# Mutating a nanobody against a carrier domain-containing protein

The target is a carrier domain-containing protein from Pseudomonadota.

Target sequence: MPLQNQLIEMLAQILQLNASSVIIMDGGTPLLGAIPEFDSMAVVTIITALEERFGFVVDDDEIDASVFETVGSLTVFVEAKLQEG

Starting nanobody, numbered sequentially along its chain: QVQLVESGGGSVQAGGSLRLSCAASGSTSSIKSMAWFRQAPGKGREGVAVIGSGTYYADAVKGRFTISQDNAKNTLYLQMNSLKPEDTAMYYCAAIRMNLGPDLALNRYLANYWGQGTQVTVSS

In silico complex, binder last:
């Protein structure tokens, strides 16, 4: 499964999105500021889920709001973290 | 890019006051809000106060700390009154490029730029 699709599934579970919302998600889908469920707890939960799923550690100074702008920006961040490994 | 430089930290007795400053330079027109965070030894950075479309404070500092901004949002201030030993921490200035509500603006993972920190020590 492509990484972007894996992340969409993870987001859908964490944010409890309905199937009709998930079907239309792609790399351009806005996240932070666009999805009401994307609150401060969701940010922490997503980061924890990424660390557990992919086995990397996210430091406070290597992540910021731009990572959470779209599905695509999140995908690029995770791709970059995986290539460090 | 944006550079942030904090100043005004130091040591005071409990009940005392300090005023922190943060000078912002560089591409500051992209900044939507500014915030103060703090980090006590062995803990993560926690949000203290944010100023953007409004002002918001962590419960632990409400009524004691005041965040304010100078013209064009180039200088951020934190007036800290009635200081307590538990306020002892490294204080960081942060800048946020997105217009976020108070819940998200005080989340350490969402700040785009950080200063180097200034130490505040409050003794009993």
């Amino acid at each position: 499964m492509p990484l972007q699709n894996q992340l969409i599934e993870m987001l859908a579970q964490i944010l409890q999105l309905n199937a009709s919302s998930v079907i239309i998600m792609d790399g351009g889908t806005p996240l932070l500021g666009a999805i009401p469920e994307f609150d401060s707890m969701a940010v922490v939960t997503i980061i924890t889920a990424l660390e557990e799923r992919f086995g990397f550690v996210v430091d406070d100074d290597e992540i910021d709001a731009s990572v959470f702008e779209t599905v695509g920006s999140l995908t690029v961040f995770v791709e970059a973290k995986l290539q460090e490994g | 890019q944006v550079q942030l430089v904090e100043s005004g930290g130091g040591s005071v007795q409990a009940g005392g006051s300090l005023r922190l400053s943060c000078a912002a330079s560089g591409s500051t027109s992209s900044i939507k809000s500014m915030a103060w965070f703090r980090q006590a030894p062995g803990k993560g950075r926690e949000g203290v106060a944010v100023i953007g479309s409004g002002t918001y404070y962590a419960d632990a500092v409400k009524g004691r700390f005041t965040i304010s901004q100078d013209n064009a949002k180039n200088t951020l201030y934190l007036q800290m009154n009635s200081l307590k030993p538990e306020d002892t921490a490294m204080y960081y200035c942060a800048a946020i490029r997105m217009n976020l509500g108070p819940d998200l603006a005080l989340n350490r993972y969402l700040a785009n730029y950080w200063g180097q920190g200034t130490q505040v020590t409050v003794s009993s």

All structures and binding effects described here are computed, not measured.

## The binder's CDR3 at target Ser40 and Ala65

How does serine in place of the binder's Asp103, in the CDR3 loop, change affinity for the target?

Result: It is predicted to lower it sharply. Asp103 rests against target Ser40 and hydrogen bonds to its backbone, whereas the mutant has no reliably modelled binding position. Serine may be too short to reach, and it lacks the charge. The starting design remains the current lead.

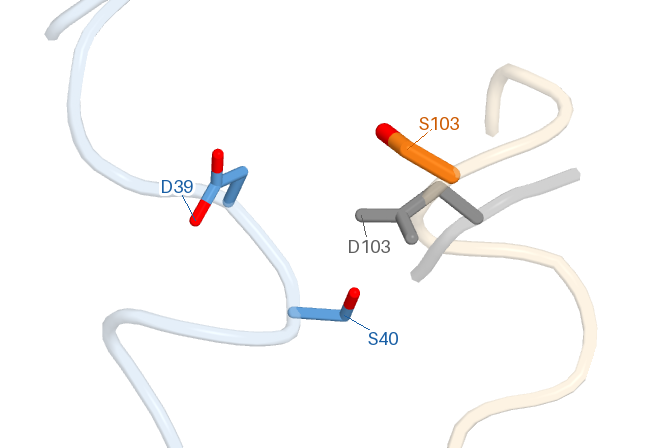
Serine in place of Asp103 near target Asp39 and Ser40, with the old side chain gray, the new one orange and target residues blue. Throughout, dashed lines are the polar contacts of just the one model drawn; a bond that most other predictions lack is treated as absent in the text.

Would glutamine in place of Met98, also in CDR3, make a stronger or a weaker binder?

Result: Much stronger, the prediction suggests. Met98 lies against target Leu32 and Ala65. Glutamine gives up Leu32, keeps Ala65 and adds a hydrogen bond to target Glu69, so a polar tip seems to suit this border between nonpolar and acidic surface. The mutant becomes the current lead.

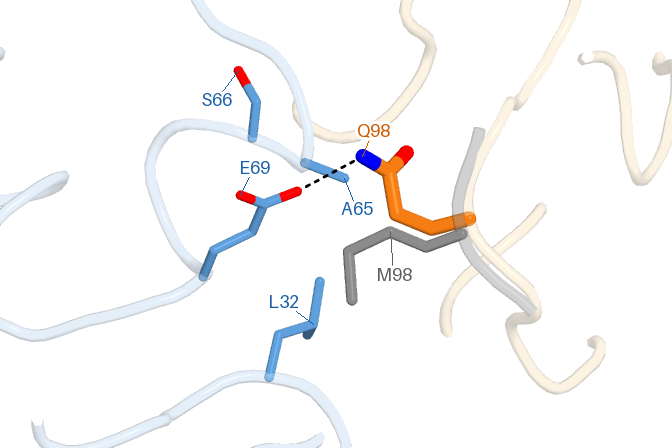
Glutamine in place of Met98, with target Leu32, Ala65, Ser66 and Glu69.

Is it worth putting lysine in place of Arg97 and methionine in place of Leu110, both in CDR3?

Result: Probably, yes, as a gain in binding is predicted. Neither residue at 97 holds a lasting contact with the target. Met110 keeps leucine's packing on target Val43, Ala65 and Phe68 and its backbone hydrogen bond to Ala65. It also reaches target Leu32, which binder Leu104 stops touching. The flexible methionine may fit this hydrophobic patch better, but neither mutation is tested alone. Both are carried forward.

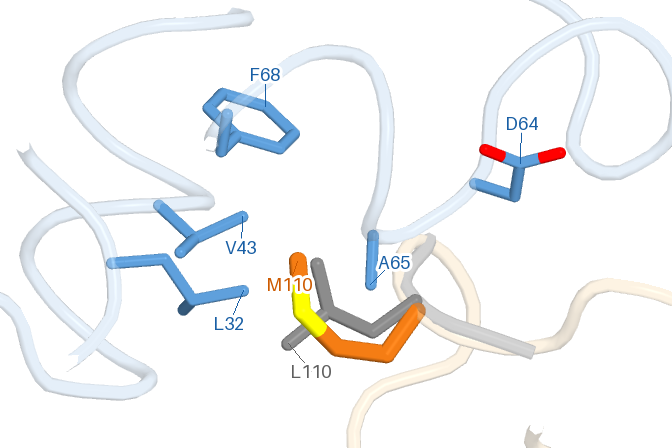
Methionine in place of Leu110, with target Leu32, Val43, Ala65 and Phe68.

What does tryptophan in place of Met110 do to affinity?

Result: Predicted affinity falls steeply. Methionine fits among target Leu32, Val43, Ala65 and Phe68, but with tryptophan no convincing complex emerges. The rigid double ring is probably too bulky for the space, and Met110 stays.

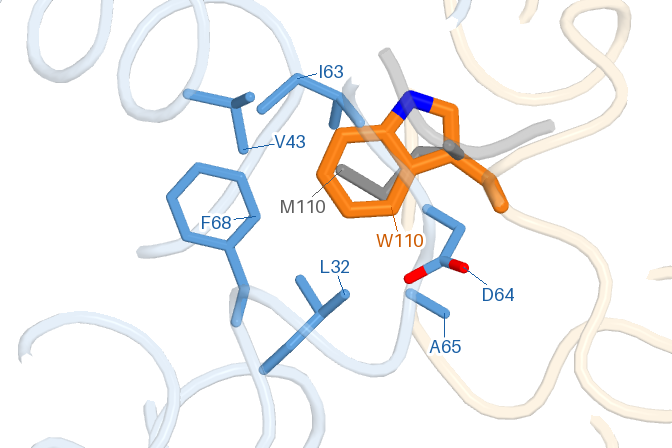
Tryptophan in place of Met110, with target Leu32, Val43, Ala65 and Phe68.

Is a mutant with asparagine in place of Asp103 a stronger or a weaker candidate?

Result: Weaker, by prediction. Asparagine still touches target Ser40 and bonds to its backbone, but binder Leu104 loses Ser40, and the framework's Trp114 loses target Asp61. Since the two side chains have nearly the same shape, charge may be what matters. Ser40 sits at the start of a helix, where exposed backbone NH groups often favor a carboxylate.

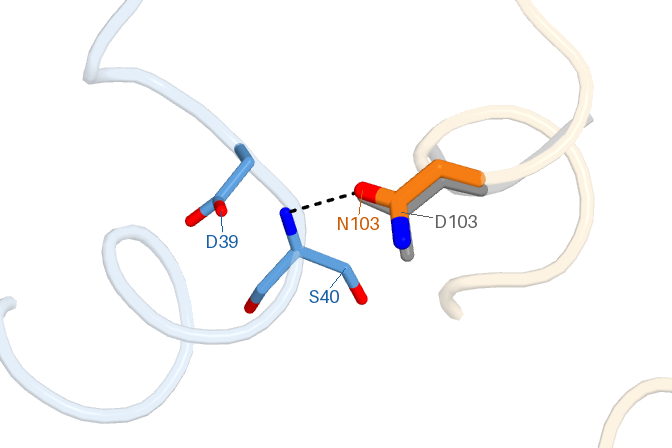
Asparagine in place of Asp103, with target Asp39 and Ser40.

Would leucine in place of Asp103 be worthwhile?

Result: Probably not, since binding is predicted to fall a long way. The aspartate's contacts give way to a hydrogen bond from the binder's own backbone to target Ser40. Leucine's side chain cannot accept a hydrogen bond, which likely leaves the target's backbone without a partner.

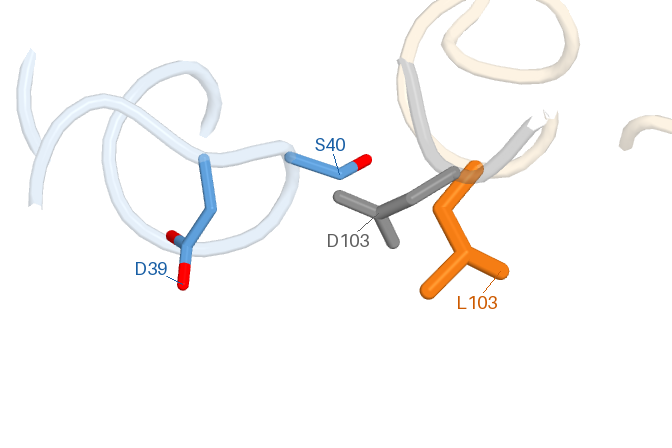
Leucine in place of Asp103, with target Asp39 and Ser40.

## The target's hydrophobic patch and its borders

How does affinity respond to asparagine in place of Tyr109 in CDR3?

Result: A large drop is predicted. Tyr109 covers target Val43, Val44, Ile47 and Ile63, and without it the nanobody cannot be placed with confidence. A small polar amide is presumably a poor match for these hydrocarbon side chains.

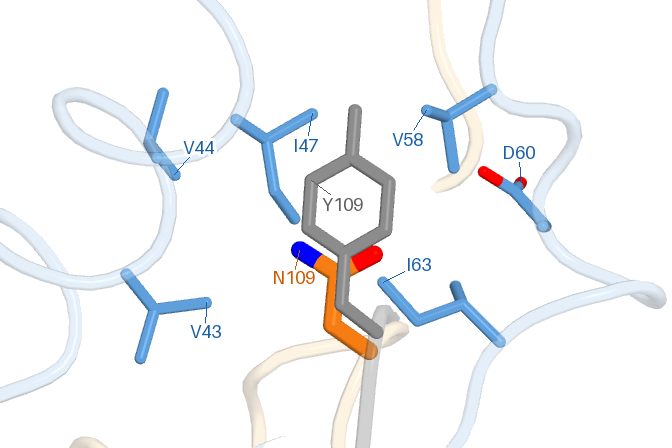
Asparagine in place of Tyr109, overlaid on the earlier design's pose, with target Val43, Val44, Ile47 and Ile63.

Would proline in place of Leu100 and valine in place of Met110, both in CDR3, strengthen or weaken binding?

Result: They are expected to weaken it greatly. In the current lead, Leu100 touches target Leu32, and Met110 spans the patch from Leu32 to Phe68. The mutant has no dependable binding position. Proline may distort the loop and valine may be too short, but their effects cannot be separated.

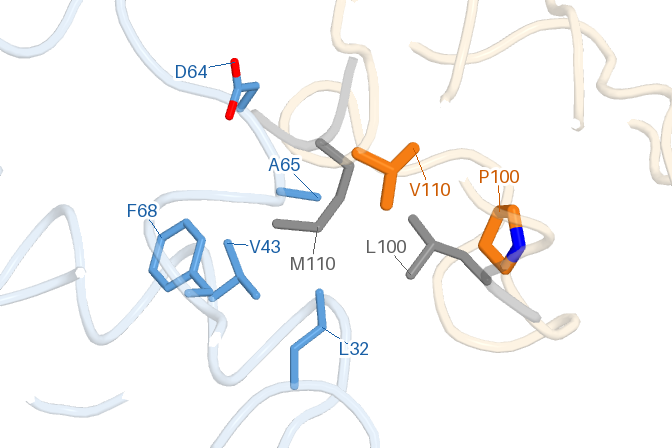
Proline in place of Leu100 and valine in place of Met110, overlaid on the earlier design's pose, with target Leu32, Val43, Ala65 and Phe68.

Is phenylalanine in place of CDR3's Leu104 worth making?

Result: Probably not, as modelled binding declines. Phenylalanine keeps leucine's contacts with target Asp39 and Ser40 and adds Leu32. The backbone of binder Asp103 gains a hydrogen bond to Ser40, and Trp114 reaches target Asp60. However, binder Leu100 loses Leu32, and Met110 loses its backbone bond to target Ala65. The ring seems to gain its contact at its neighbors' expense.

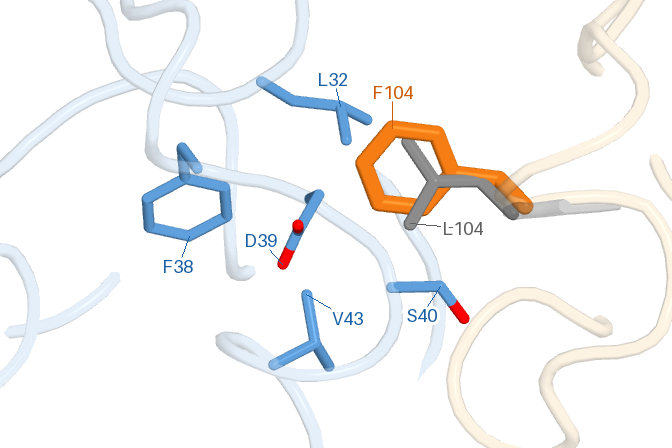
Phenylalanine in place of Leu104, with target Leu32, Asp39 and Ser40.

How does valine in place of Tyr109 affect affinity?

Result: It is predicted to reduce it severely, and the modelled complex becomes uncertain. Valine is hydrophobic, like target Val43, Val44, Ile47 and Ile63, but probably cannot span them as tyrosine does. Together with the asparagine mutant, this suggests that the position needs a broad side chain.

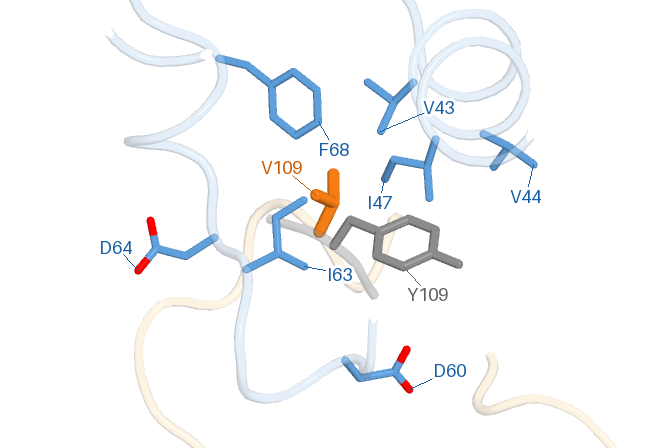
Valine in place of Tyr109, overlaid on the earlier design's pose, with target Val43, Val44, Ile47 and Ile63.

Does tyrosine in place of Leu100 give a stronger or a weaker candidate?

Result: Far weaker, according to the computation. Leucine leans on target Leu32, while the tyrosine mutant settles into no trustworthy arrangement. The larger, more polar side chain may not fit between the loop and the target.

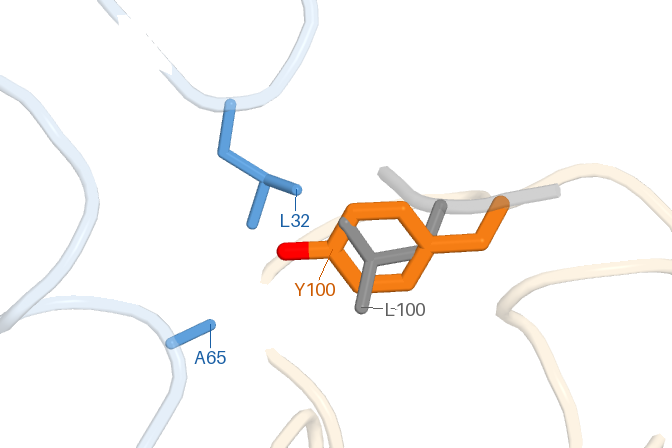
Tyrosine in place of Leu100, with target Leu32 and Ala65.

Would it pay to have methionine in place of Asp103?

Result: Probably not, with a large loss of binding predicted. As with leucine, only a hydrogen bond from the binder's backbone links this position to target Ser40. Binder Leu104 trades target Asp39 for Leu32, and binder Arg45 gains a salt bridge to target Asp61. These gains apparently cannot replace the carboxylate's bond to the target's backbone.

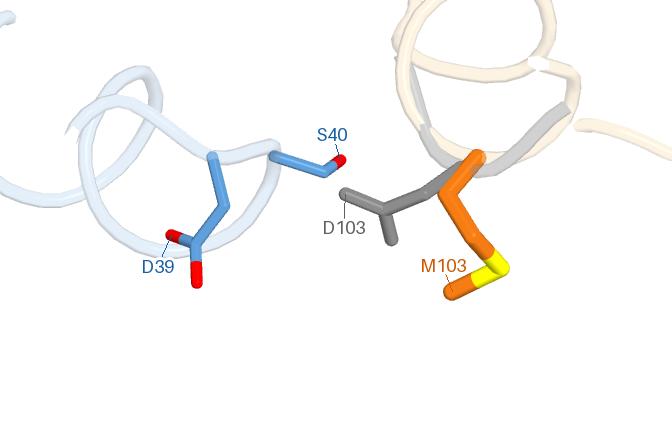
Methionine in place of Asp103, with target Asp39 and Ser40.

How does affinity change with phenylalanine in place of Tyr109 and methionine in place of nearby Ala111?

Result: It is predicted to stay about the same. Phenylalanine covers target Val43, Val44, Ile47 and Ile63 as tyrosine does, and adds a backbone hydrogen bond to target Asp64. Either residue at 111 only grazes Ile63 and Asp64. The ring seems to matter more than the hydroxyl, though the mutations could offset each other. Neither is kept.

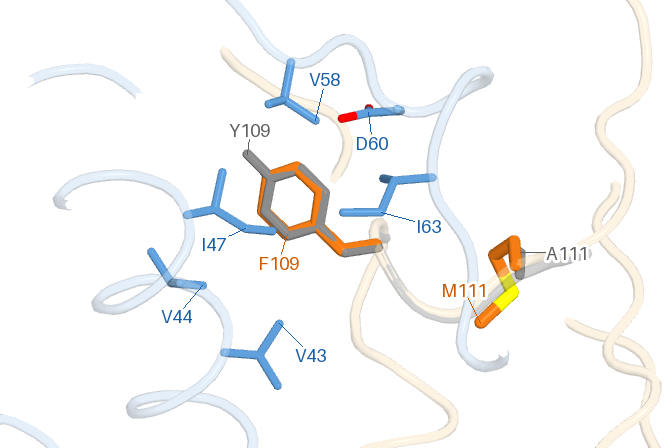
Phenylalanine in place of Tyr109 and methionine in place of Ala111, with target Val43, Val44, Ile47 and Ile63.

Would aspartate in place of Leu100 make binding stronger or weaker?

Result: Much weaker, by prediction, with no clear placement on the target. A charged group is probably a poor substitute for leucine against target Leu32. Along with the tyrosine mutant, this points to a need for a medium-sized aliphatic side chain.

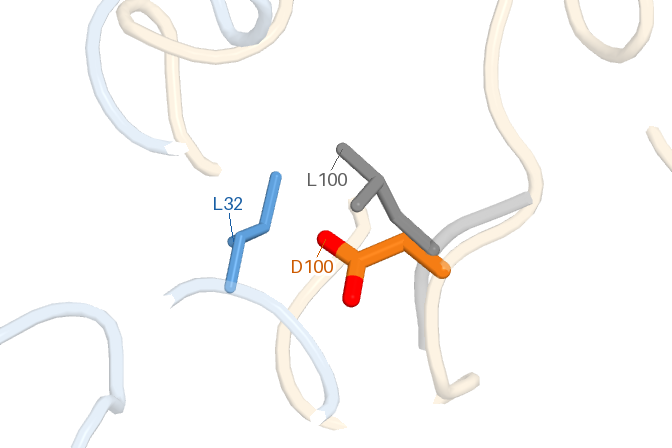
Aspartate in place of Leu100, overlaid on the earlier design's pose, with target Leu32.

## Around the target's acidic loop, Asp60 to Asp64

Is it worth combining tyrosine in place of Leu104 with glutamine in place of Arg108, both in CDR3?

Result: Probably not, because predicted binding drops sharply. In the current lead, Leu104 lies against target Asp39 and Ser40, and Arg108 forms a salt bridge with target Asp60. The mutant yields no reliable complex. Crowding by the ring, loss of the positive charge or both could be responsible.

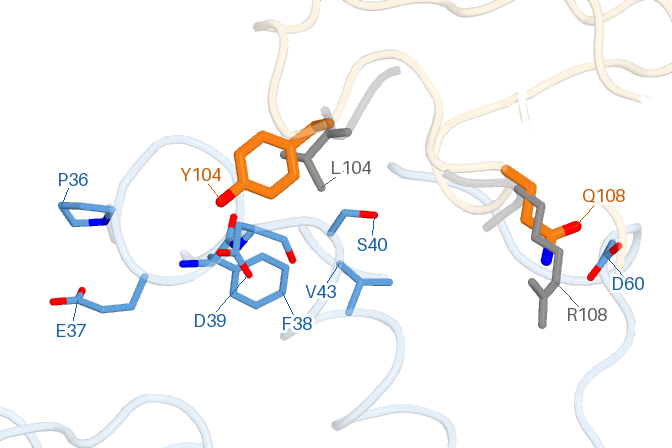
Tyrosine in place of Leu104 and glutamine in place of Arg108, overlaid on the earlier design's pose, with target Asp39, Ser40 and Asp60.

What happens to affinity with histidine in place of Ala111?

Result: It is predicted to fall greatly. Both alanine and histidine merely brush target Ile63 and Asp64, so the contacts do not explain the loss. Ala111 stays.

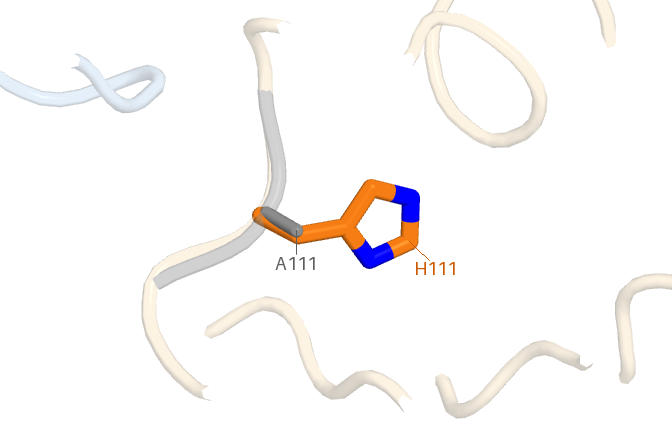
Histidine in place of Ala111, with no target residue near enough to draw.

Would serine in place of CDR3's Asn112 give a stronger or a weaker binder?

Result: Stronger, the prediction indicates. Asparagine only rests against target Asp64, while serine also hydrogen bonds to it, perhaps because its short side chain places the hydroxyl well. Elsewhere, binder Leu104 regains target Leu32 and Trp114 reaches target Asp60, although Gln98 loses its bond to target Glu69. This mutant becomes the current lead.

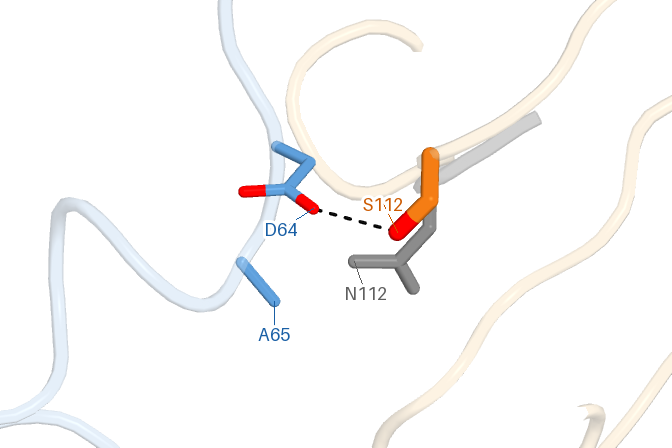
Serine in place of Asn112, with target Asp64 and Ala65.

Would isoleucine in place of Met110, together with glycine in place of Ser112, be worthwhile?

Result: Probably not, as much weaker binding is expected. Isoleucine keeps the packing and backbone bond with target Ala65 but loses Leu32, Val43 and Phe68. Glycine loses the hydrogen bond to target Asp64 and hardly meets that residue. Both positions give up contacts, so either may contribute.

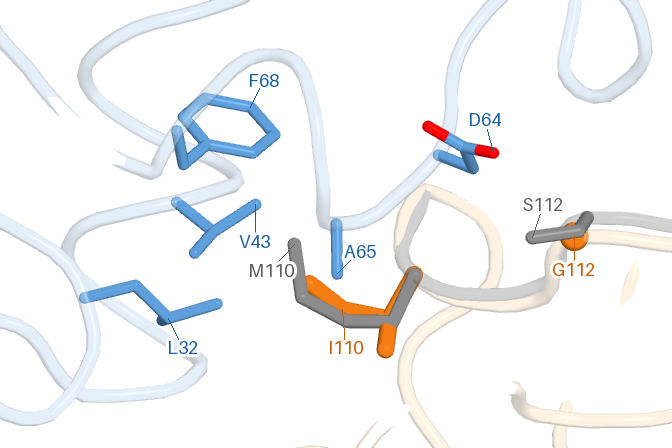
Isoleucine in place of Met110 and glycine in place of Ser112, with target Leu32, Val43, Asp64, Ala65 and Phe68.

How does isoleucine in place of Ser112 change affinity?

Result: It is predicted to lower it. Isoleucine still touches target Asp64, but the hydrogen bond is gone. Asparagine also lacks that bond and trails serine, which suggests that the bond is useful. Ser112 stays.

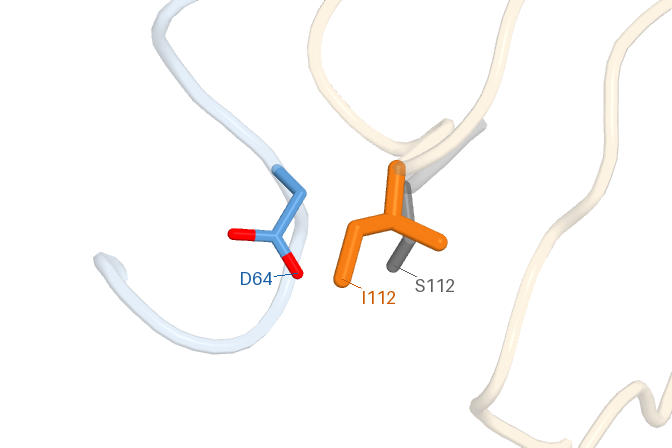
Isoleucine in place of Ser112, with target Asp64.

## The whole interface

The best design has lysine in place of Arg97, glutamine in place of Met98, methionine in place of Leu110 and serine in place of Asn112. Its interface is modelled with confidence, and it is predicted to bind far better than the starting nanobody.

Final sequence: QVQLVESGGGSVQAGGSLRLSCAASGSTSSIKSMAWFRQAPGKGREGVAVIGSGTYYADAVKGRFTISQDNAKNTLYLQMNSLKPEDTAMYYCAAIKQNLGPDLALNRYMASYWGQGTQVTVSS

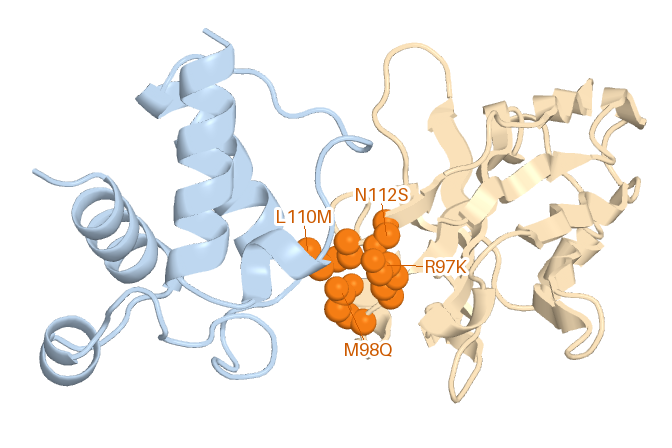
The final complex, with the target pale blue, the binder pale orange and the side chains that differ from the start as orange spheres.

The predictions favor a CDR3 that covers the target's hydrophobic patch with side chains of matching size. That means an aromatic ring at binder position 109 over target Val43, Val44, Ile47 and Ile63, methionine at 110 among Leu32, Val43, Ala65 and Phe68, and leucines at 100 and 104 against Leu32.

Around that patch they favor polar partners. Binder Asp103 bonds to the backbone of target Ser40 and outperforms every replacement tried, despite the like charge of target Asp39 nearby. Binder Ser112 bonds to target Asp64. Glutamine is preferred to methionine at 98, although its bond to target Glu69 does not persist. Binder Arg108 pairs with target Asp60, and Trp114 lies against Asp60 and Asp61, but neither binder residue is tested alone.

The predictions argue against uncharged residues at 103, small ones at 109, aromatic rings at 100, 104 or 110, aspartate at 100, histidine at 111 and isoleucine at 112.